# Mutating a minibinder against glutathione S-transferase A1

Target sequence: MAGKPVLHYFNARGRMECIRWLLAAAGVEFEEKFIQSPEDLEKLKKDGNLMFDQVPMVEIDGMKLAQTRAILNYIATKYDLYGKDMKERALIDMYSEGILDLTEMIGQLVLCPPDQREAKTALAKDRTKNRYLPAFEKVLKSHGQDYLVGNRLTRVDIHLLEVLLYVEEFDASLLTPFPLLKAFKSRISSLPNVKKFLQPGSQRKPPMDAKQIQEARKAFKIQ

Starting binder: MSDEELFERRLRAALRYHVETGNFSGITLLPDGSLVVNPDDEDLQELIFMYFAFKEYFERKRRR

Computed backbone of the complex, before any changes:
Amino acid sequence: MAGKPVLHYFNARGRMECIRWLLAAAGVEFEEKFIQSPEDLEKLKKDGNLMFDQVPMVEIDGMKLAQTRAILNYIATKYDLYGKDMKERALIDMYSEGILDLTEMIGQLVLCPPDQREAKTALAKDRTKNRYLPAFEKVLKSHGQDYLVGNRLTRVDIHLLEVLLYVEEFDASLLTPFPLLKAFKSRISSLPNVKKFLQPGSQRKPPMDAKQIQEARKAFKIQ
Amino acid sequence: MSDEELFERRLRAALRYHVETGNFSGITLLPDGSLVVNPDDEDLQELIFMYFAFKEYFERKRRR
Repeated sequence: MAGKPVLHYFNARGRMECIRWLLAAAGVEFEEKFIQSPEDLEKLKKDGNLMFDQVPMVEIDGMKLAQTRAILNYIATKYDLYGKDMKERALIDMYSEGILDLTEMIGQLVLCPPDQREAKTALAKDRTKNRYLPAFEKVLKSHGQDYLVGNRLTRVDIHLLEVLLYVEEFDASLLTPFPLLKAFKSRISSLPNVKKFLQPGSQRKPPMDAKQIQEARKAFKIQ
Repeated sequence: MSDEELFERRLRAALRYHVETGNFSGITLLPDGSLVVNPDDEDLQELIFMYFAFKEYFERKRRR
């Protein structure tokens, strides 16, 4: 009998958050073991649990998998969220890579040096509203279906929902021109497993607040 | 040495150890214990999370 997946990471979004989203959307209960001390991280490294000395690491089905994309691929395959054939898989991969690029573009702004911050923020807003959101709006318009690929839920619908929530945190006005994406956000958010994950008290992690961002910038000399 | 100075030294030492023995290639540790980061480094988020986790740990420990 296989136990629950066990997620090894910090008590923070980072590279683990998309894994939490995908497991939750699949209806899979999971356990988290947070790194809370220098000794926690040291022990995890020295016990040979980290193939590349890095987290995220997920214990699942008797494996200790590292690398976020590998972990996502395994989960999506296991729970039938990765398309019915090679054509659908290719679309899911193409869309997923775009979503990850947008997520990274937004996420890196937190630590952006002050002399680059205005320009990179403006670029992120421009790419969001003129490159990424229009592309996914067009996908939904092109087939008129409820999901991005294959007229059924796949991992990429969950990845898109996650990044749309990040876009709202970044600048909610960016979604205004995209009625199909707004409807998509509401529709995927209403799925029972997703709705549960969106509730307060779930394992979904909050963003860093302004005080934490200011402290991190000070601590790492990027004020 | 004050409690605050001891706290700062312990936190800095733990961060230094894991930077030097970990996979944080875009980070330079200065002699005064401060870290200079490449803001484009993909591992920077984990460094920040480590900072906050270790800070909280040492804060709990010094209250004893």

All structures and binding effects here are computed estimates that only experiments could confirm.

## The central helix and its neighboring loops

In the starting binder, our first reference, N23 hydrogen-bonds through its backbone to target Q54, D41 has no steady partner, and F49, in helix 2, lies against target Y9, F10, A12 and G14. Does N23->M/D41->S/F49->A bring about stronger predicted binding?

Yes, and this mutant becomes the reference. M23 keeps the backbone bond and reaches target L41, while A49 touches only target F10. A smaller side chain may let helix 2 settle more comfortably, though no mutation can be credited alone.

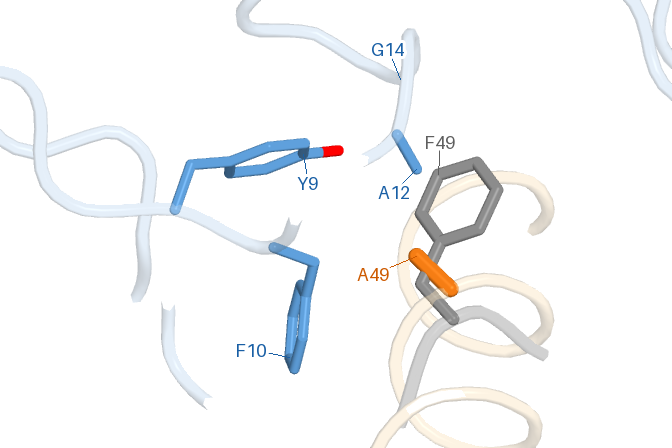
F49->A beside target Y9, F10, A12 and G14, with the old side chain gray, the new one orange and target residues blue. Only one of the repeated predictions is pictured each time, with dashes for its possible hydrogen bonds; the discussion ignores those that don't recur across predictions.

Binder E42, in the loop before helix 2, makes a backbone hydrogen bond and a salt bridge to target R15; binder G22 and K61 have no lasting contacts. What happens to binding with G22->T/E42->N/K61->H?

It is predicted to weaken. T22 bonds to target K45, but N42 leaves target R15 for E104. Losing the arginine may cost more than the new bond returns.

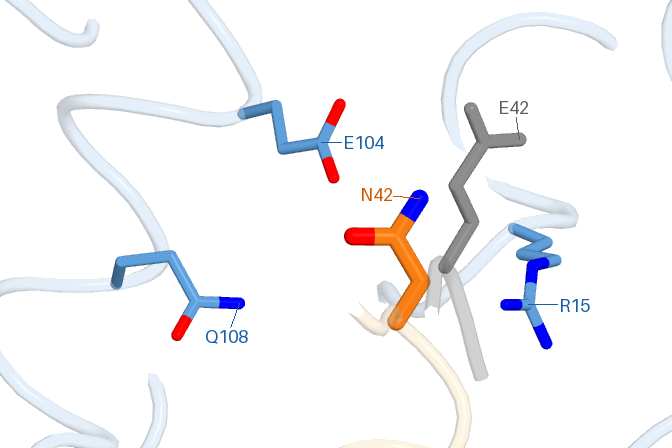
E42->N with target R15, E104 and Q108.

On binder strand 2, G33 has no steady contact and L35 meets target F220; in helix 2, F52 covers target Q212, E215 and A216. Is G33->D/L35->P/F52->L worth pursuing?

No, modelled binding is far worse. P35 still meets target F220, but L52 retains only target Q212. Leucine probably covers the target helix less well than a ring, and proline may distort the strand.

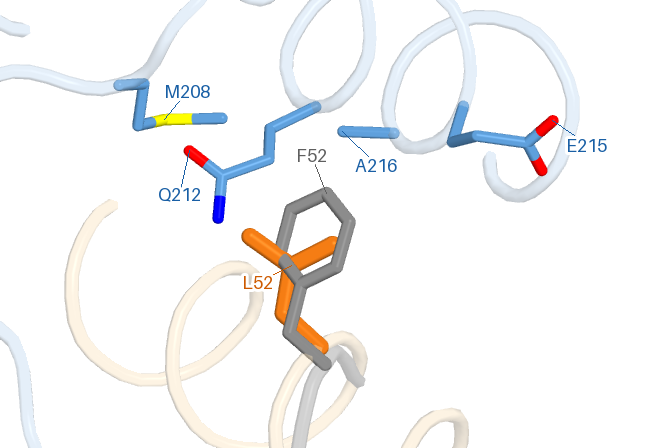
F52->L with target M208, Q212, E215 and A216.

Along binder helix 2, L44 touches target Q108 and L111, I48 nestles among target V110, L111 and M208, and F54 rests on target S37 and P38. Does binding survive L44->F/I48->W/F54->T intact?

No, predicted binding falls sharply, and the binder cannot be placed reliably. The aromatics may overfill a patch suited to aliphatic chains, but there are no dependable contacts to confirm this.

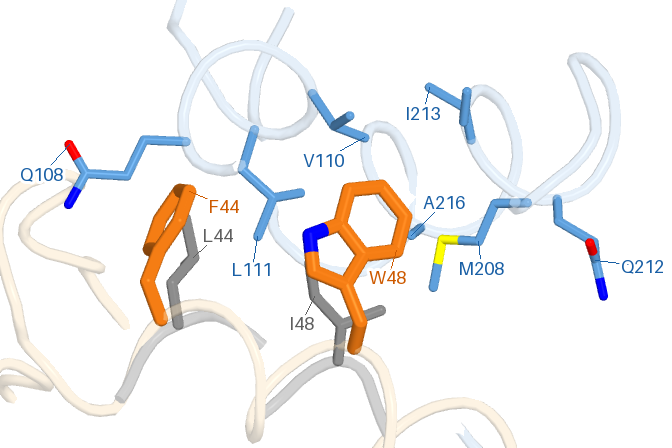
I48->W and L44->F near target Q108, V110, L111 and M208.

Binder Y17, in helix 1, hydrogen-bonds to target E42, while the binder's own E42 holds target R15. Is Y17->K/E42->L beneficial, detrimental or neutral?

Strongly detrimental, by prediction. K17 forms a salt bridge with target E42, but L42 merely leans on target R15, and binder E46 loses its bond to that arginine's backbone. A disrupted polar network is a plausible cause.

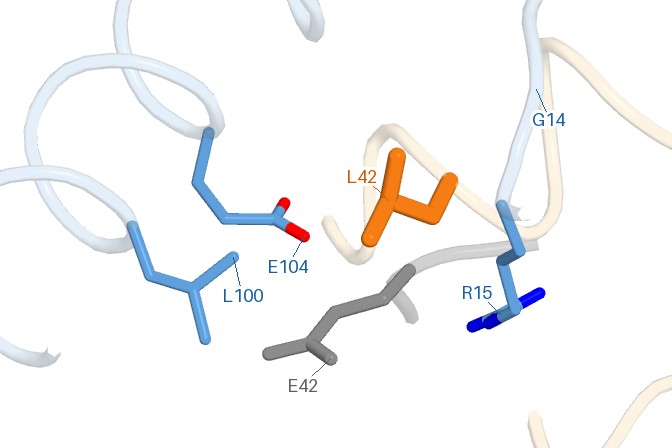
E42->L with target G14, R15, L100 and E104, the old binder laid onto the new pose.

Binder E46, in helix 2, bonds to target Y9 and joins binder E42 in holding target R15; nearby L44 touches target Q108 and L111. Does E42->D/L44->P/E46->S give stronger binding than the reference?

No, computed binding is about the same, and the reference stays. D42 keeps the backbone bond to target R15, P44 touches target L111, and S46 bonds to target Y9. The salt bridges from binder positions 42 and 46 seem dispensable here, although new hydrogen bonds elsewhere may compensate.

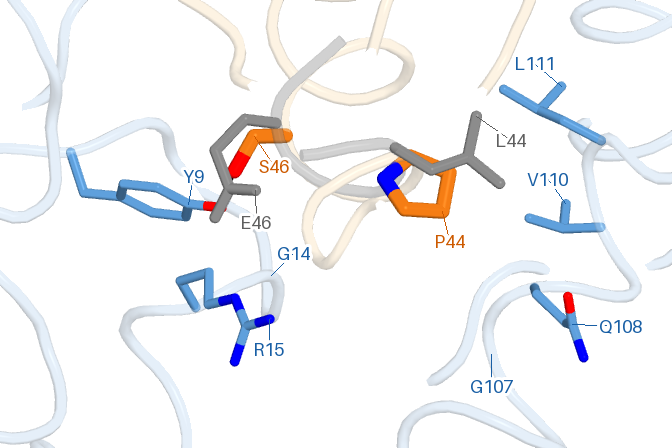
E46->S and L44->P near target Y9, R15, Q108 and L111.

Binder D43 pairs with target R15, A49 touches target F10, and Y51 bonds to target E215 while lying against target A219 and F220. What happens if we go with D43->E/A49->L/Y51->E?

Expected binding gets much weaker, with no trustworthy arrangement of the complex. Possibly E51 is repelled by target E215 and leucine crowds the space around target F10.

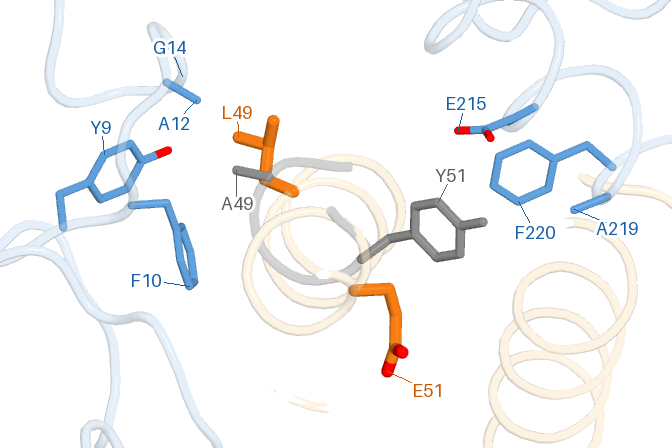
A49->L and Y51->E near target Y9, F10, E215 and F220.

In helix 2, binder F52 covers target Q212, E215 and A216, and Y57 rests on target S37 and P38. Is the F52->R/Y57->T mutant worth pursuing?

No, it is predicted to bind worse. R52 turns toward target A12 and M208 and bonds to the backbone of target P206 and P207; T57 touches target Q36 instead. These contacts apparently fail to replace the broad aromatic surfaces.

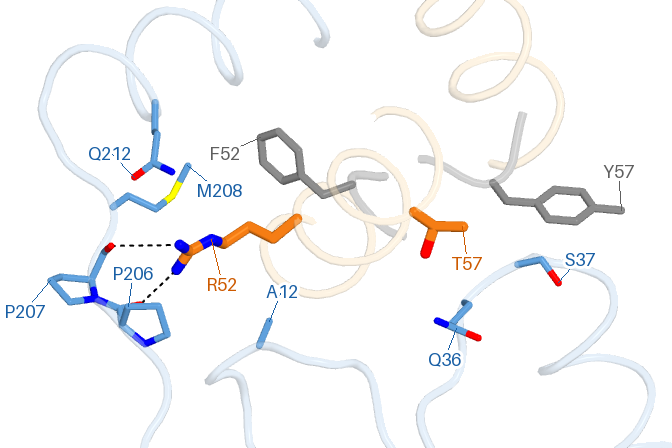
F52->R and Y57->T near target A12, Q36, P206, P207 and M208.

Binder M23 touches target L41 and bonds to target Q54; Q45, in helix 2, touches target G14 and bonds to the backbone of target G107. Does binding survive M23->R/Q45->I intact?

Yes, and it is predicted to improve, making this the new reference. R23 only grazes target Q54, and I45 stays against target G14, so their own contacts do not explain the gain. It may be indirect: binder H18 now bonds to the backbone of target P38 and lies against target P38 and E42.

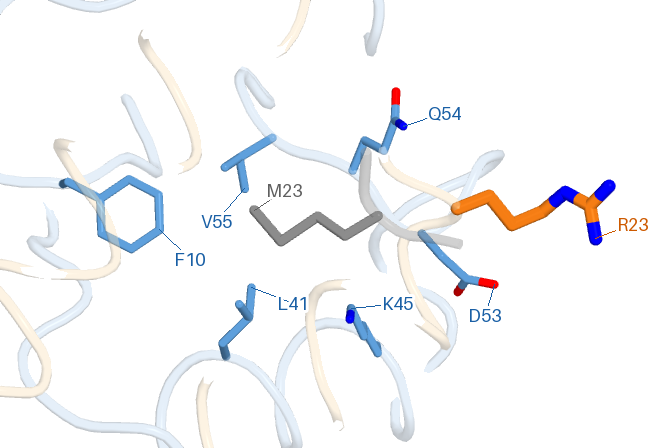
M23->R near target L41, K45, D53 and Q54.

## The strand along the target's tail and the surface around target F10

Binder L35 pairs backbone to backbone with target K221, loop residue P39 touches target P113 and I222, and F54 rests on target S37 and P38. Which label fits L35->A/P39->V/F54->V: beneficial, detrimental or neutral?

Detrimental, with a large predicted loss and no convincing placement of the binder. Trimming hydrophobic side chains while loosening a proline-stiffened loop may remove too much support.

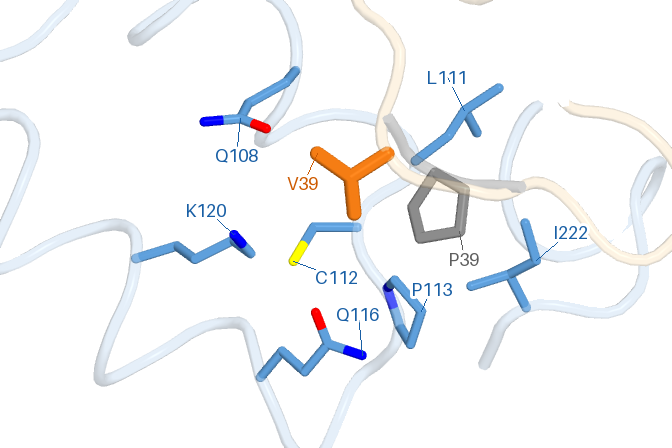
P39->V near target L111, P113, K120 and I222.

Binder S34, on strand 2, hydrogen-bonds to target K221, and A53, in helix 2, touches target F10. Does S34->N/A53->I strengthen binding?

No, modelled binding weakens greatly. N34 touches target K221 without the hydrogen bond, and binder D32 loses its salt bridge to that lysine. I53 reaches target Q36 as well as F10. The lost polar bonds, the added bulk or both may be responsible.

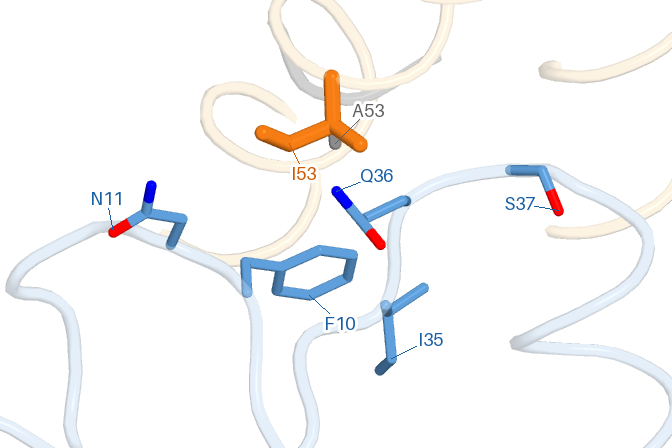
A53->I near target F10, I35 and Q36.

Binder L35 pairs with the backbone of target K221, A49 touches target F10, and R60 brushes target Q36. How does binding respond to L35->K/A49->L/R60->K?

It gets far weaker in the prediction. Neither lysine finds a steady partner, and L49 spreads over target Y9, F10 and A12. The binder shifts, and its A14 and Y17 lose target P38 and E42, respectively. Bulk at position 49 may lever it out of place, though the lost strand pairing could also matter.

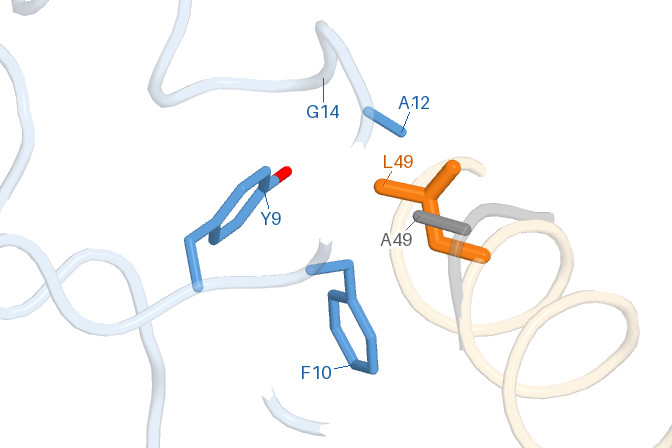
A49->L with target Y9, F10, A12 and G14.

## The target helix around P38 and the binder's strand and loop

Binder T21, in helix 1, bonds to target K45, M50 touches target F10, and Y57 rests on target S37 and P38. Is T21->R/M50->T/Y57->K worth pursuing?

No, computed binding is far worse, and the bound geometry is uncertain. R21 could be repelled by target K45, while the other mutations give up nonpolar surface.

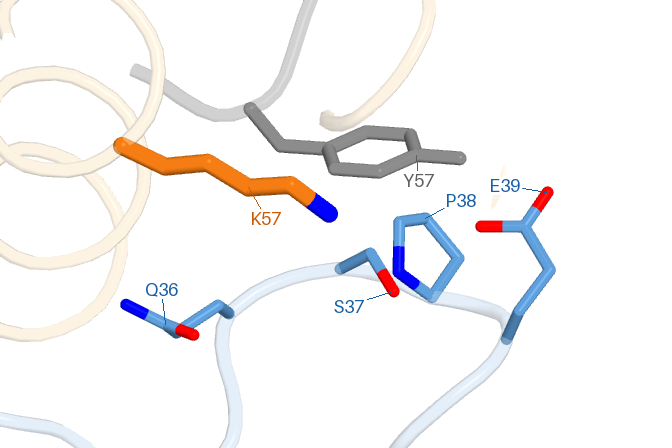
Y57->K with target Q36, S37, P38 and E39.

Binder H18 lies against target P38, L41, E42 and K45, bonding to the proline's backbone and to the lysine. Binder L44 touches target L111, and A53 touches target F10. Does binding come through H18->L/L44->P/A53->V intact?

No, it is expected to drop steeply, and no reliable complex emerges. Since L44->P is tolerated in an earlier combination, suspicion falls more on the loss of histidine's hydrogen bonds or on crowding by V53.

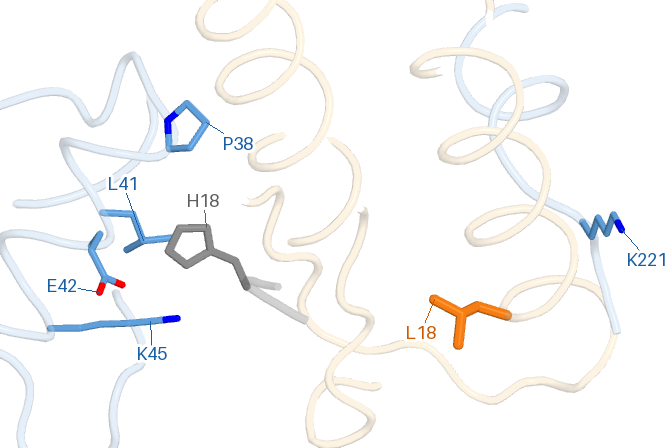
H18->L near target P38, L41, E42 and K45, the mutant laid onto the earlier design's pose.

Binder V37 touches target F220 and pairs with the backbone of target K221 and Q223; P39 meets target P113 and I222. Would you call V37->L/P39->I beneficial, detrimental or neutral?

Severely detrimental in the model, which cannot settle on a position for the binder. Both replacements are nonpolar, so shape and backbone preference probably matter: valine favors strands, and proline restrains loops.

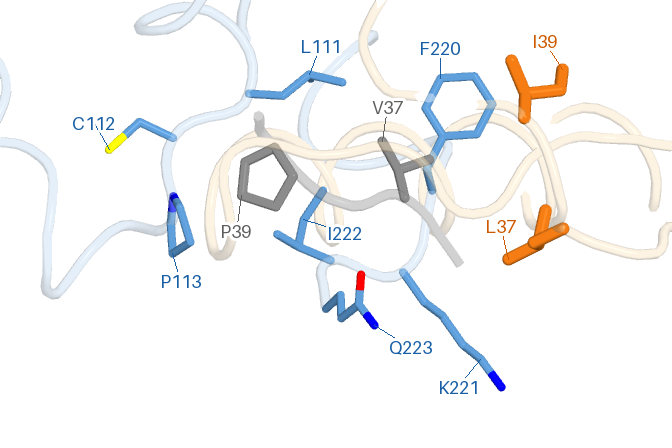
V37->L and P39->I near target P113, F220, K221, I222 and Q223, the mutant laid onto the earlier design's pose.

Binder H18 bonds to target P38 and K45, T21 also bonds to target K45, and N38 skims target Q223. Does H18->I/T21->N/N38->K lead to tighter binding?

No, predicted binding is much weaker. I18 and K38 have no lasting contacts, N21 hardly reaches target K45, and binder A14 loses target P38. Helix 1 seems to depend on its hydrogen bonds to stay seated on this partly polar surface.

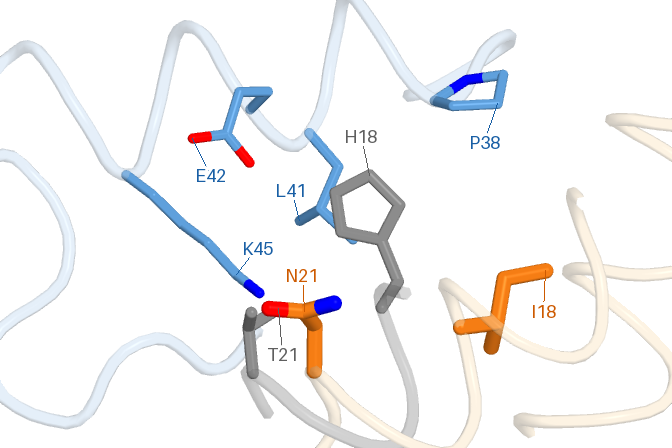
H18->I and T21->N with target P38, L41, E42 and K45.

## Around target Y9 and R15

Binder P39 touches target P113 and I222, while E46 bonds to target Y9 and the backbone of target R15. What happens to binding with P39->S/E46->D?

It is computed to weaken. D46 keeps target Y9 and trades the backbone bond for a salt bridge with target R15. S39 has no steady partner, and binder L35 and V36 lose contacts with the target's tail. Because serine is tolerated at position 46 in an earlier mutant, losing the proline is the likelier cause.

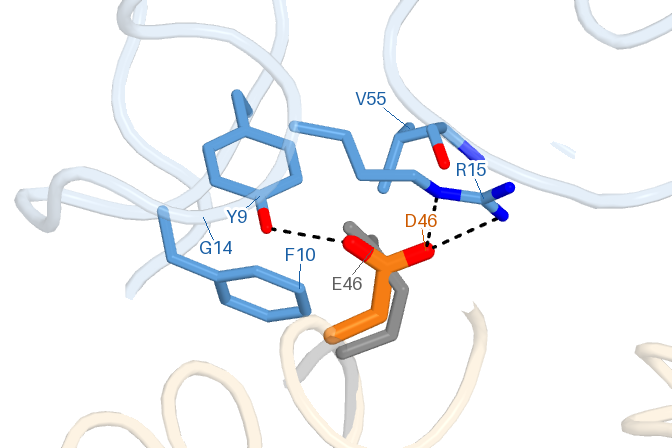
E46->D near target Y9, F10, G14 and R15.

Binder A49 touches target F10, while N38 and R60 lightly brush target Q223 and Q36, respectively. Is N38->E/A49->Q/R60->H worth taking further?

No, it is predicted to bind far worse. E38 remains marginal, H60 has no steady contact, and Q49 bonds to target Y9 and touches target F10 and A12. Meanwhile binder D40 loses its salt bridge to target K120, and I45 loses target G14. A larger residue at 49 may again gain local contacts at the expense of the overall fit.

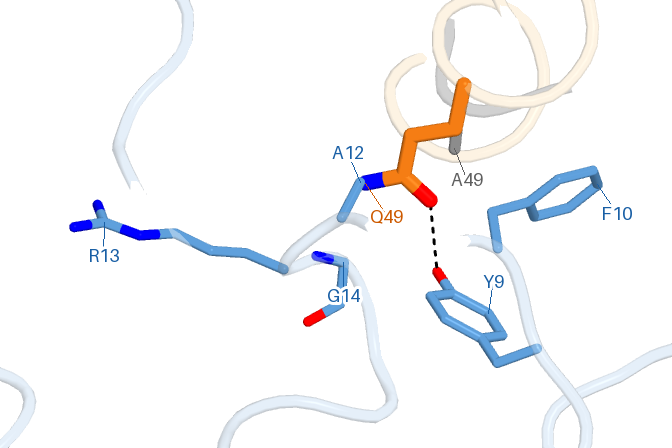
A49->Q near target Y9, F10, A12 and G14.

## The whole interface

The best design carries N23->R/D41->S/Q45->I/F49->A relative to the start. Its predicted binding is far better, and its interface is modelled with confidence.

Final binder: MSDEELFERRLRAALRYHVETGRFSGITLLPDGSLVVNPDSEDLIELIAMYFAFKEYFERKRRR

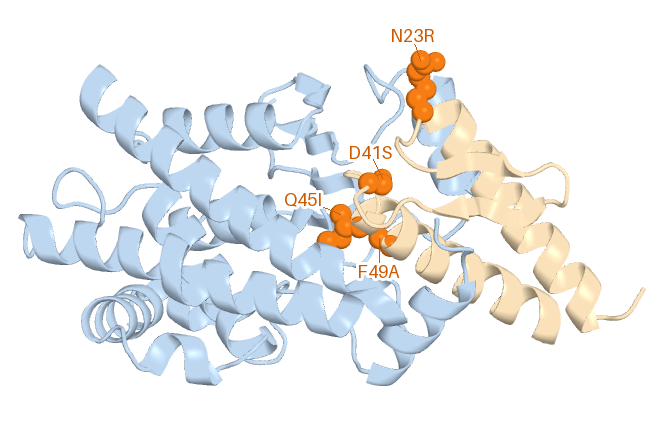
The final complex, with the target pale blue, the binder pale orange and side chains that differ from the start as orange spheres.

What does this target want from a binder? Every mutant combines mutations, so preferences at single positions are inferences.

In helix 2, the predictions favor alanine at binder positions 49 and 53, facing target F10, and an aliphatic I48 against target V110, L111 and M208. They favor aromatic rings at binder 51 and 52 for the target helix around E215, and at 54 and 57 for target S37 and P38.

Elsewhere they favor well-placed hydrogen bonds: binder H18 and T21 to the target helix bearing K45, an acidic residue at 42 whose backbone reaches target R15, and a polar residue at 46 for target Y9. Binder S34, L35 and V37 hold the target's tail around K221, with the rigid P39 just beyond the strand.

The predictions argue against adding bulk beside target F10, replacing the aromatic rings with small or charged groups, making binder position 18 aliphatic, and disturbing the strand or its neighboring proline. They favor keeping the whole binder seated over winning an extra local contact.